# Reading a nanobody interface on Smar_0527

The target is the UPF0235 protein Smar_0527 from Thermoprotei: MSENNEVINKILKILQESKDGVIIPIYVKPNSDRDALVLEGDELVFYTTEIPEKGRANAALIRFLSKKVGLPHSKIDIIYGARTRSKKILVRDIDTEKLAEKLTEIISSQ

The starting binder is a 114-residue nanobody: QVQLVESGGGLVQAGGSLRLSCAASGSRFRYYEVGWYRQAPGKQRELVAAIDYFGNTEYADSVKGRFTLSRDNAKNTVYLQMNSLKPEDTAVYYCNVYSFREYWGQGTQVTVSS

A model of the two together, with the target as the first chain:
Amino acid sequence: MSENNEVINKILKILQESKDGVIIPIYVKPNSDRDALVLEGDELVFYTTEIPEKGRANAALIRFLSKKVGLPHSKIDIIYGARTRSKKILVRDIDTEKLAEKLTEIISSQ
Amino acid sequence: QVQLVESGGGLVQAGGSLRLSCAASGSRFRYYEVGWYRQAPGKQRELVAAIDYFGNTEYADSVKGRFTLSRDNAKNTVYLQMNSLKPEDTAVYYCNVYSFREYWGQGTQVTVSS
Repeated sequence: MSENNEVINKILKILQESKDGVIIPIYVKPNSDRDALVLEGDELVFYTTEIPEKGRANAALIRFLSKKVGLPHSKIDIIYGARTRSKKILVRDIDTEKLAEKLTEIISSQ
Repeated sequence: QVQLVESGGGLVQAGGSLRLSCAASGSRFRYYEVGWYRQAPGKQRELVAAIDYFGNTEYADSVKGRFTLSRDNAKNTVYLQMNSLKPEDTAVYYCNVYSFREYWGQGTQVTVSS
């Protein structure tokens, strides 16, 4: 039995398909002691050491996803909640299953 | 990198209308949440209206029912239609994008005379 199978199934239920790409609903917790993506219950949560000012936490999230998913910065955009903690991130040029696999790897490796 | 240019401000009598435009550089503007802020002399900037990628809008209570925010992604432009203007709407109006960093336009003056 694989913990990753259960995690990927939860992530697949979280991800939203759209005409422009795959949407990741994420809750952001700034002022944390680490940068990390965590699956808490049925929600994806991004912890960051950055403060929630002048887009710093947003920049940390985009840099983190770009590095870990392996896509350029230009394929990742905050499309909802730029000024709030509940966000939606659009990721282009990747299909839903591949993105879910990448997110599962990120969560499992931390 | 985003450059924002506001236009459409001016002098108008109370009860009148103006349409502000915020034109942006860059091919990714259509993805960004865009806000309009205003600042009267000696006061802090306050959020007037915001529009997101999905086209959902939010308005300050003081402008609800009078102002309408829309976007035209083909022109990289966001419009603020201001109707039933009041003297207390007098301010410099600023366009703002708040994405992975914050960008502001230069501002456009709106003056409403009684």

Residues are numbered sequentially along each chain, not by an antibody scheme. All structures and binding effects here are inferred by computation, and none is measured.

The site centers on the target strand running from Ile76 to Tyr80. The binder's CDR1 meets Asp77 on this strand, along with nearby Asp20, Leu90 and Arg92. CDR2 covers a largely hydrophobic patch formed by Ile23, Ile79 and Lys88. CDR3 reaches the target loops carrying Gly55, Ala82 and Arg83, and the helix carrying Asn58, Ala59 and Ile62.

Each mutant is built from the running best and compared with it. Mutations always refer to the binder.

## 1. p.Arg28Leu

Arg28 in CDR1 packs against target Ser74 and forms a salt bridge with Asp77, although it also lies near the like-charged Arg92. With leucine here, predicted affinity is far lower, and the starting design stays. No reliable binding pose emerges. Leucine cannot pair with a carboxylate, so the salt bridge probably matters more than the nearby repulsion.

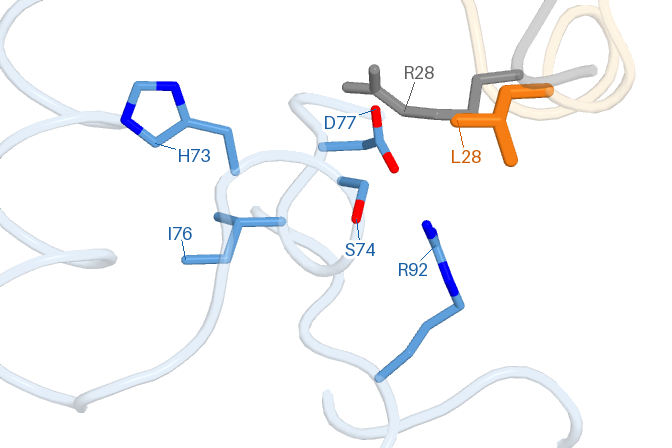
p.Arg28Leu near target Ser74, Asp77 and Arg92, with the old side chain gray, the new one orange and target residues blue. Only one of the repeated predictions is pictured each time, with dashes for its possible hydrogen bonds; the text follows the consensus of the predictions, so the two can differ.

## 2. p.Tyr98Lys and p.Arg101Gly

In CDR3, Tyr98 hydrogen bonds to the target's Gly55 backbone and packs on Gly55, Ala82 and Arg83. Arg101 only grazes target Lys54 and Gly55. The pair is computed to be strongly unfavorable and is dropped. The complex cannot be placed with confidence. Lysine may be repelled by Arg83, and glycine may loosen the loop, but their effects cannot be separated.

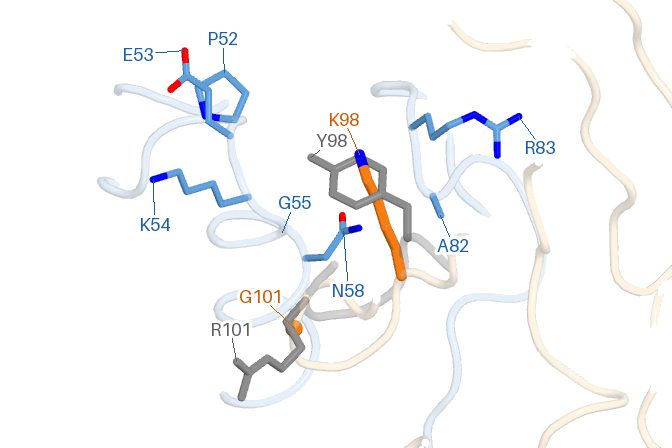
p.Tyr98Lys and p.Arg101Gly with target Lys54, Gly55, Ala82 and Arg83.

## 3. p.Tyr31Phe and p.Tyr32Trp

Tyr31 in CDR1 rests on target Asp77, Leu90 and Arg92, while its neighbor Tyr32 hardly reaches Asp77. This mutant is a better predicted binder and becomes the running best.

Phe31 keeps the old packing and adds target Asp20. Trp32 packs on Asp77 and hydrogen bonds to it, as an indole NH is suited to do. Elsewhere, binder Tyr98 loses its bond to Gly55. Fuller coverage around Asp77 may explain the gain, though neither mutation can be credited alone.

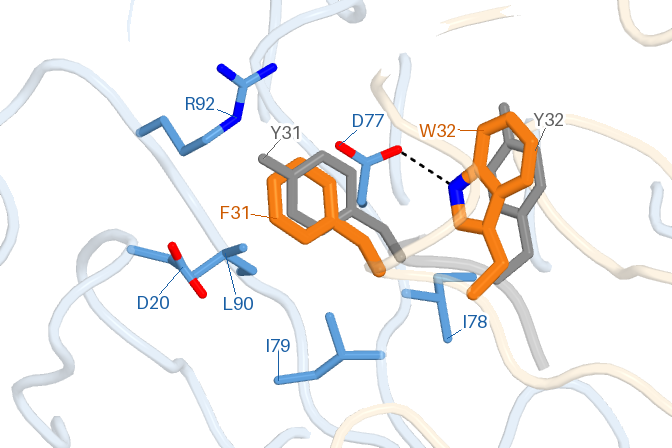
p.Tyr31Phe and p.Tyr32Trp with target Asp20, Asp77, Leu90 and Arg92.

## 4. p.Phe31Pro

The binder's Phe31 lies across target Asp20, Asp77, Leu90 and Arg92. Proline is predicted to be severely deleterious, so Phe31 remains. The mutant has no dependable pose. Proline removes a broad aromatic face and restricts the backbone, either of which could unseat CDR1.

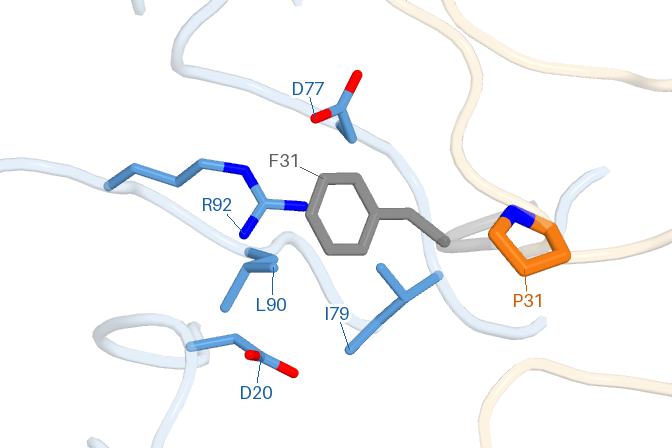
p.Phe31Pro with target Asp20, Asp77, Leu90 and Arg92.

## 5. p.Trp32Phe and p.Tyr98Phe

Binder Trp32 packs and hydrogen bonds at target Asp77, and Tyr98 packs on Gly55, Ala82 and Arg83. Together the mutations are predicted to be neutral, and the running best is unchanged.

Phe32 only brushes Asp77, whereas Phe98 preserves the tyrosine's packing. Binder Ser99 and Phe100 gain contact with target Asn58, while Phe100 leaves Ile62. These shifts may offset the lost bond, or that bond may be worth little.

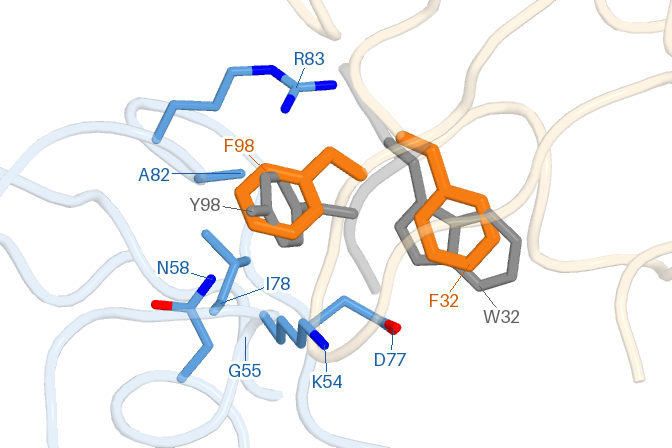
p.Tyr98Phe and p.Trp32Phe with target Gly55, Asp77, Ala82 and Arg83.

## 6. p.Arg28Gly and p.Trp32Leu

Both original residues engage target Asp77, Arg28 by a salt bridge and Trp32 by a hydrogen bond and packing. Arg28 also packs on Ser74 and bonds to its backbone. The mutant ranks far lower and is discarded.

Gly28 makes no lasting contact, and Leu32 only skims Asp77 and Ile78. Asp77 thus loses its polar partners at these positions. The first mutant suggests that removing Arg28 could be enough to explain the fall.

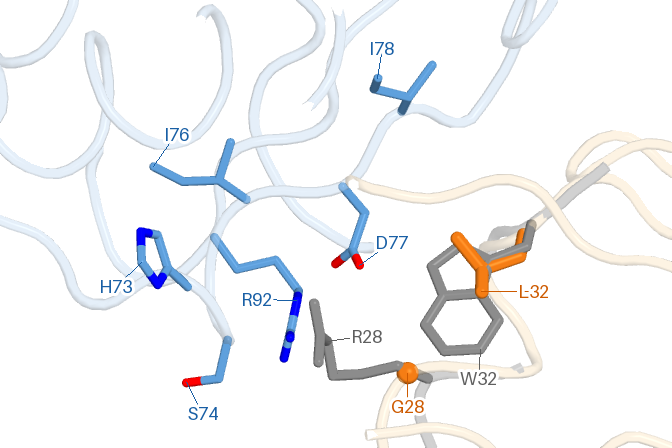
p.Arg28Gly and p.Trp32Leu with target Ser74, Asp77, Ile78 and Arg92.

## 7. p.Glu33Met

In the running best, Glu33 of CDR1 makes only light contact with target Gly81 and Ala82. Predicted affinity is lower with methionine, and glutamate stays.

Met33 packs on Tyr80, Gly81 and Ala82, and binder Tyr98 regains its bond to Gly55, so the contacts do not explain the loss. One possibility is that this loop's exposed backbone prefers a strong hydrogen bond acceptor, a role Glu33 fills in the starting design.

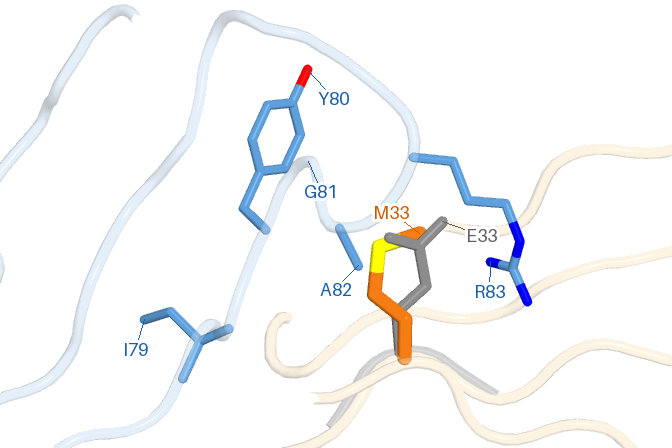
p.Glu33Met with target Tyr80, Gly81 and Ala82.

## 8. p.Asn96Gln and p.Ser99His

In CDR3, Asn96 hydrogen bonds to target Arg83, and Ser99 sits loosely by Asn58, Ile62 and Ile78. The mutant ranks about level and is not kept.

Gln96 retains the bond to Arg83 with its longer amide. His99 comes near Gly55, Asn58, Ile62, Ile76 and Asp77 without settling on any of them. Added bulk alone seems to achieve little.

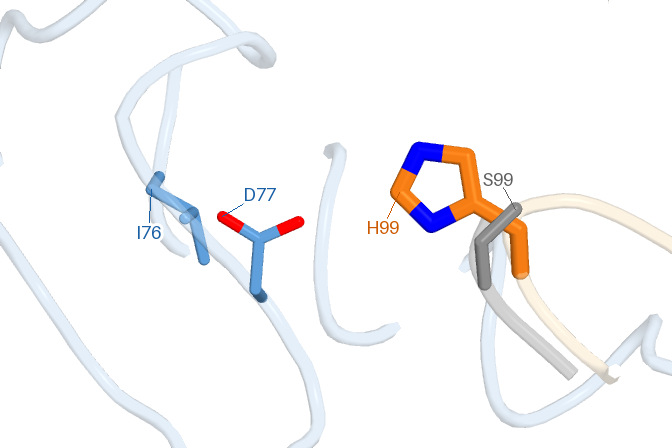
p.Ser99His with target Ile76 and Asp77.

## 9. p.Tyr98Glu

Binder Tyr98 lies against target Gly55, Ala82 and Arg83. Glutamate leaves predicted affinity essentially unchanged, so tyrosine is retained.

Glu98 forms a salt bridge with Arg83, hydrogen bonds to Asn58 and the Gly55 backbone, and still packs on Ala82 and Arg83. Binder Glu33 and Ser99 gain hydrogen bonds, while Phe100 loses Ile62. The new polar contacts may only repay the cost of losing the ring and stripping water from a charge.

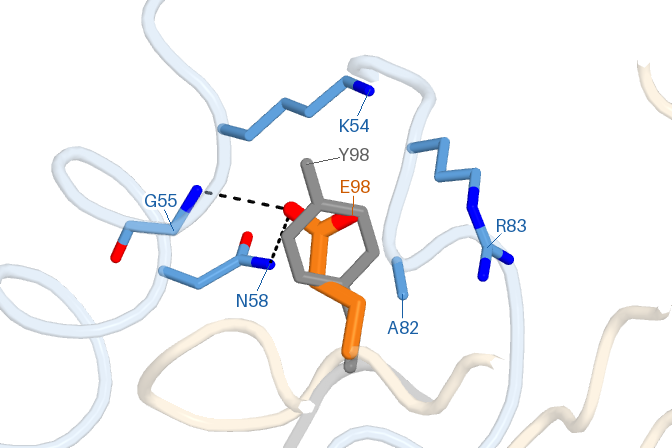
p.Tyr98Glu with target Gly55, Asn58, Ala82 and Arg83.

## 10. p.Asp52Tyr and p.Asn96Glu

Asp52 in CDR2 is in marginal contact with target Ile79 and Tyr80, and Asn96 hydrogen bonds to Arg83. The combination is computed to be unfavorable and is set aside.

Tyr52 packs on Tyr80, Glu96 forms a salt bridge with Arg83, and binder Glu33 bonds to the Gly81 backbone. However, binder Phe54 comes off Ile79 and Lys88. The larger residue at 52 may displace CDR2, although a cost from Glu96 cannot be excluded.

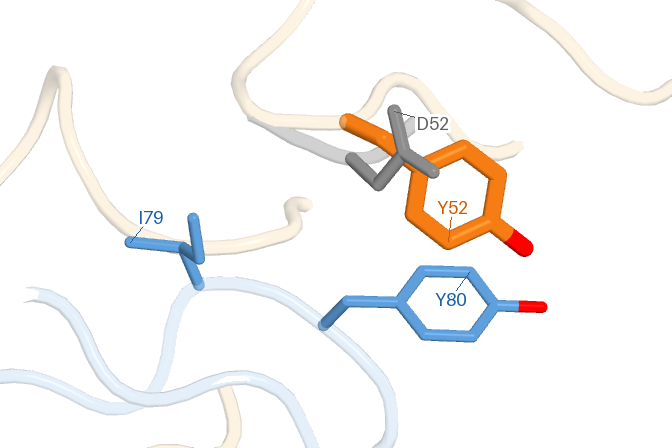
p.Asp52Tyr with target Ile79 and Tyr80.

## 11. p.Phe31Tyr and p.Tyr98Glu

Binder Phe31 covers target Asp20, Asp77, Leu90 and Arg92, while Tyr98 covers Gly55, Ala82 and Arg83. This pair is predicted to be neutral, and the running best stands.

Tyr31 packs on the same residues as phenylalanine, and Glu98 again pairs with Arg83. Binder Arg28 and Glu33 pick up bonds to the target backbone. Since p.Tyr98Glu is neutral alone, position 31 appears to accept either ring.

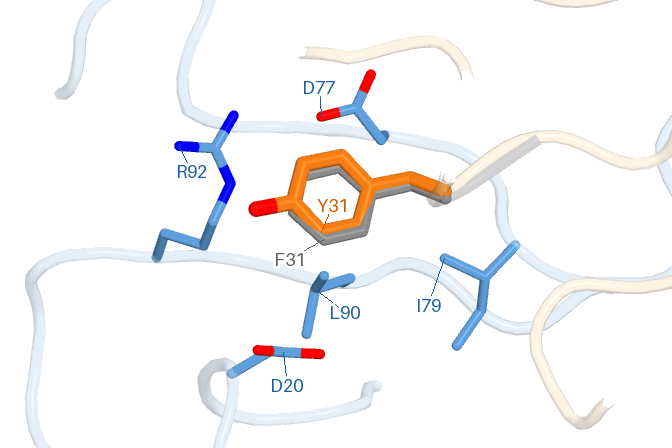
p.Phe31Tyr with target Asp20, Asp77, Leu90 and Arg92.

## 12. p.Tyr53Glu and p.Phe100Val

Tyr53 in CDR2 hydrogen bonds to target Asp20 and packs on Ile79. Phe100 in CDR3 packs on Ile62. The mutant is a much poorer predicted binder and is not carried forward. No convincing pose is found. Glutamate would bring a negative charge toward Asp20, and valine shrinks a hydrophobic side chain, but this mutant alone cannot apportion the loss.

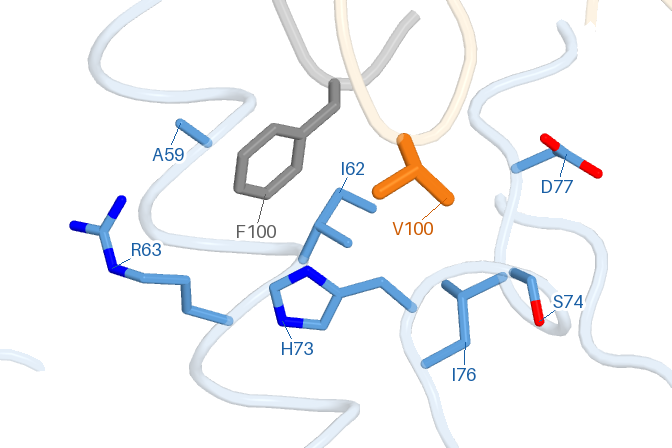
p.Phe100Val with target Ala59, Ile62 and Arg63.

## 13. p.Tyr53Glu and p.Glu102Asp

The mutation at Tyr53, the partner of target Asp20 and Ile79, is now paired with one at Glu102, a CDR3 residue that just reaches target Lys54. Predicted affinity is far lower, and the running best holds. Again the pose is uncertain. Suspicion falls on the shared Glu53, which gives up aromatic packing and probably repels Asp20.

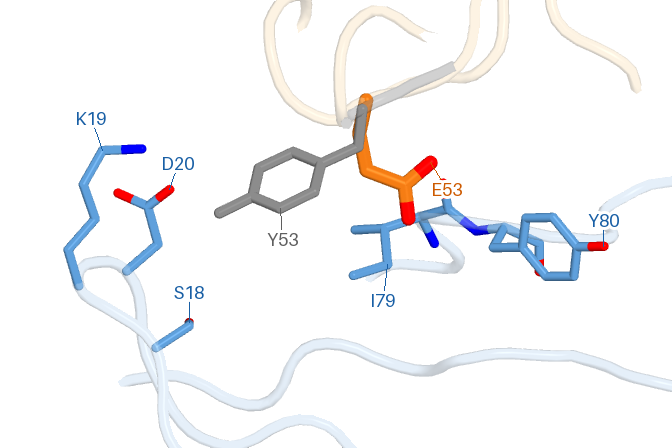
p.Tyr53Glu, laid onto the earlier design's pose, with target Lys19, Asp20 and Ile79.

## 14. p.Phe100Val and p.Glu102Asp

Binder Phe100 leans on target Ile62, and Glu102 is at the fringe of Lys54. The combination is predicted to be beneficial and becomes the running best.

Val100 packs on both Ala59 and Ile62, and Asp102 forms a salt bridge with Arg83. Binder Glu33 engages Tyr80 and the Gly81 backbone, and Tyr98 recovers its bond to Gly55, though Trp32 loses its packing on Asp77. The smaller side chains may let CDR3 seat better, but their separate contributions are unknown. The result also points to Glu53 as the problem in the two preceding mutants.

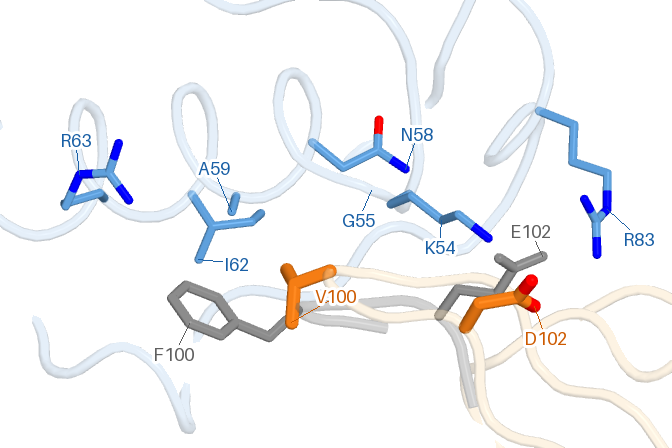
p.Phe100Val and p.Glu102Asp with target Lys54, Ala59, Ile62 and Arg83.

## 15. p.Tyr98Phe

Binder Tyr98 now hydrogen bonds to the target's Gly55 backbone as well as packing on Gly55, Ala82 and Arg83. The phenylalanine mutant ranks lower, so tyrosine stays.

Phe98 keeps Ala82 and Arg83 but loses Gly55. Binder Asp102 loses its salt bridge, while Trp32 regains packing on Asp77. Mutant 5 carries the same mutation without a net penalty, but its parent lacks the Gly55 bond. The hydroxyl therefore seems to matter when the loop is placed to use it.

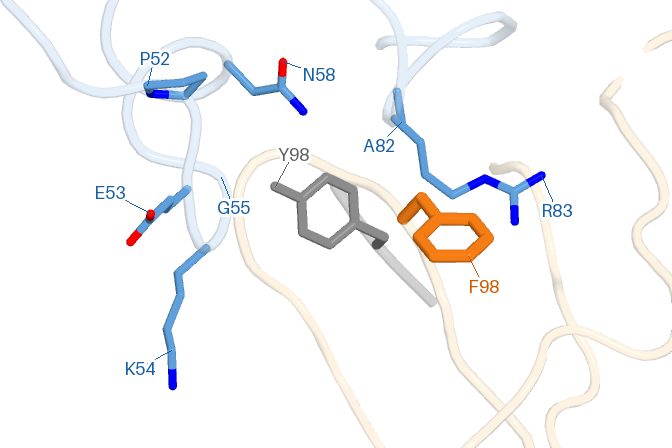
p.Tyr98Phe with target Gly55, Ala82 and Arg83.

## 16. p.Ser99Gln

Ser99 in CDR3 hydrogen bonds to target Asn58 through its own backbone. With glutamine, predicted affinity is higher, and the mutant becomes the running best.

Gln99 keeps that bond, packs on target Ile78 and hydrogen bonds to the Ile78 backbone. Binder Trp32 also packs on Asp77 again. The flexible amide probably reaches a strand backbone that serine is too short for and histidine does not engage.

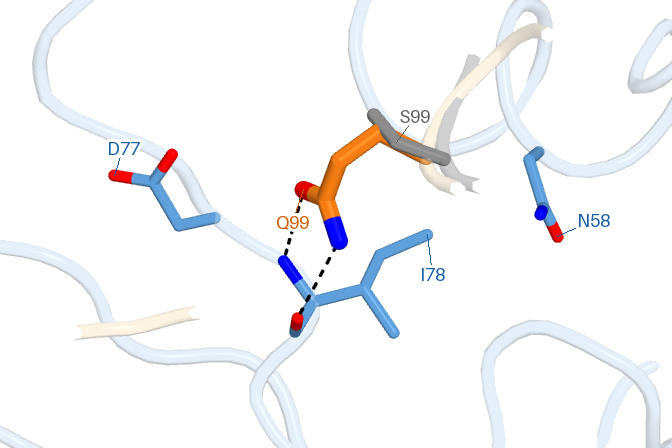
p.Ser99Gln with target Asn58, Asp77 and Ile78.

## What the target asks of a binder

The best design overall carries p.Tyr31Phe, p.Tyr32Trp, p.Ser99Gln, p.Phe100Val and p.Glu102Asp. It ranks far higher than the start, with a confidently predicted interface: QVQLVESGGGLVQAGGSLRLSCAASGSRFRFWEVGWYRQAPGKQRELVAAIDYFGNTEYADSVKGRFTLSRDNAKNTVYLQMNSLKPEDTAVYYCNVYQVRDYWGQGTQVTVSS

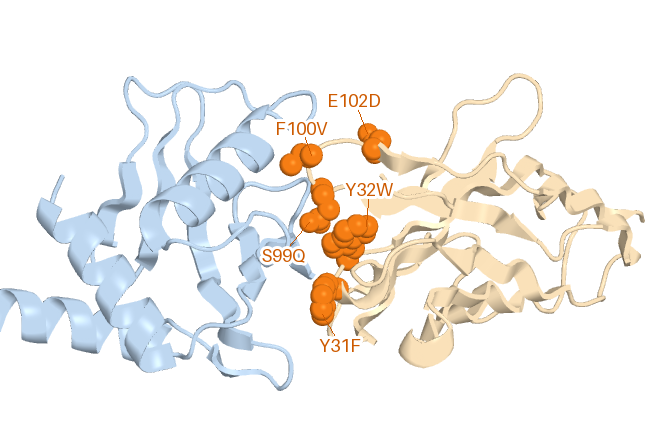
The final complex, with the target pale blue, the binder pale orange and side chains that differ from the start as orange spheres.

Around target Asp77, the predictions favor arginine at binder position 28, which in the final design also bonds to the backbone of His73, Ser74 and Ile76. They favor an aromatic ring at 31, either phenylalanine or tyrosine. Tryptophan at 32 offers Asp77 a hydrogen bond, though its own contribution is not isolated.

Over target Ile79, they favor keeping binder Tyr53, which also bonds to Asp20. Binder Phe54 and Arg30 pack on the hydrophobic patch and pair with Asp20, respectively, but neither is tested by mutation. Beside target Gly81 and Ala82, glutamate is preferred to methionine at 33.

In CDR3, the predictions favor tyrosine at 98 for the target's Gly55 backbone and glutamine at 99 for the Ile78 backbone. They also favor compact Val100 against the helix together with Asp102 facing Arg83, and they accept either amide at 96.

They argue against removing Arg28, putting proline at 31 or placing an acid at 53. Lysine at 98 and a bulky residue at 52 also warrant caution, although each appears only alongside another mutation. Extra contacts do not by themselves raise predicted affinity, so a new side chain should suit its partner while leaving the neighboring contacts in place.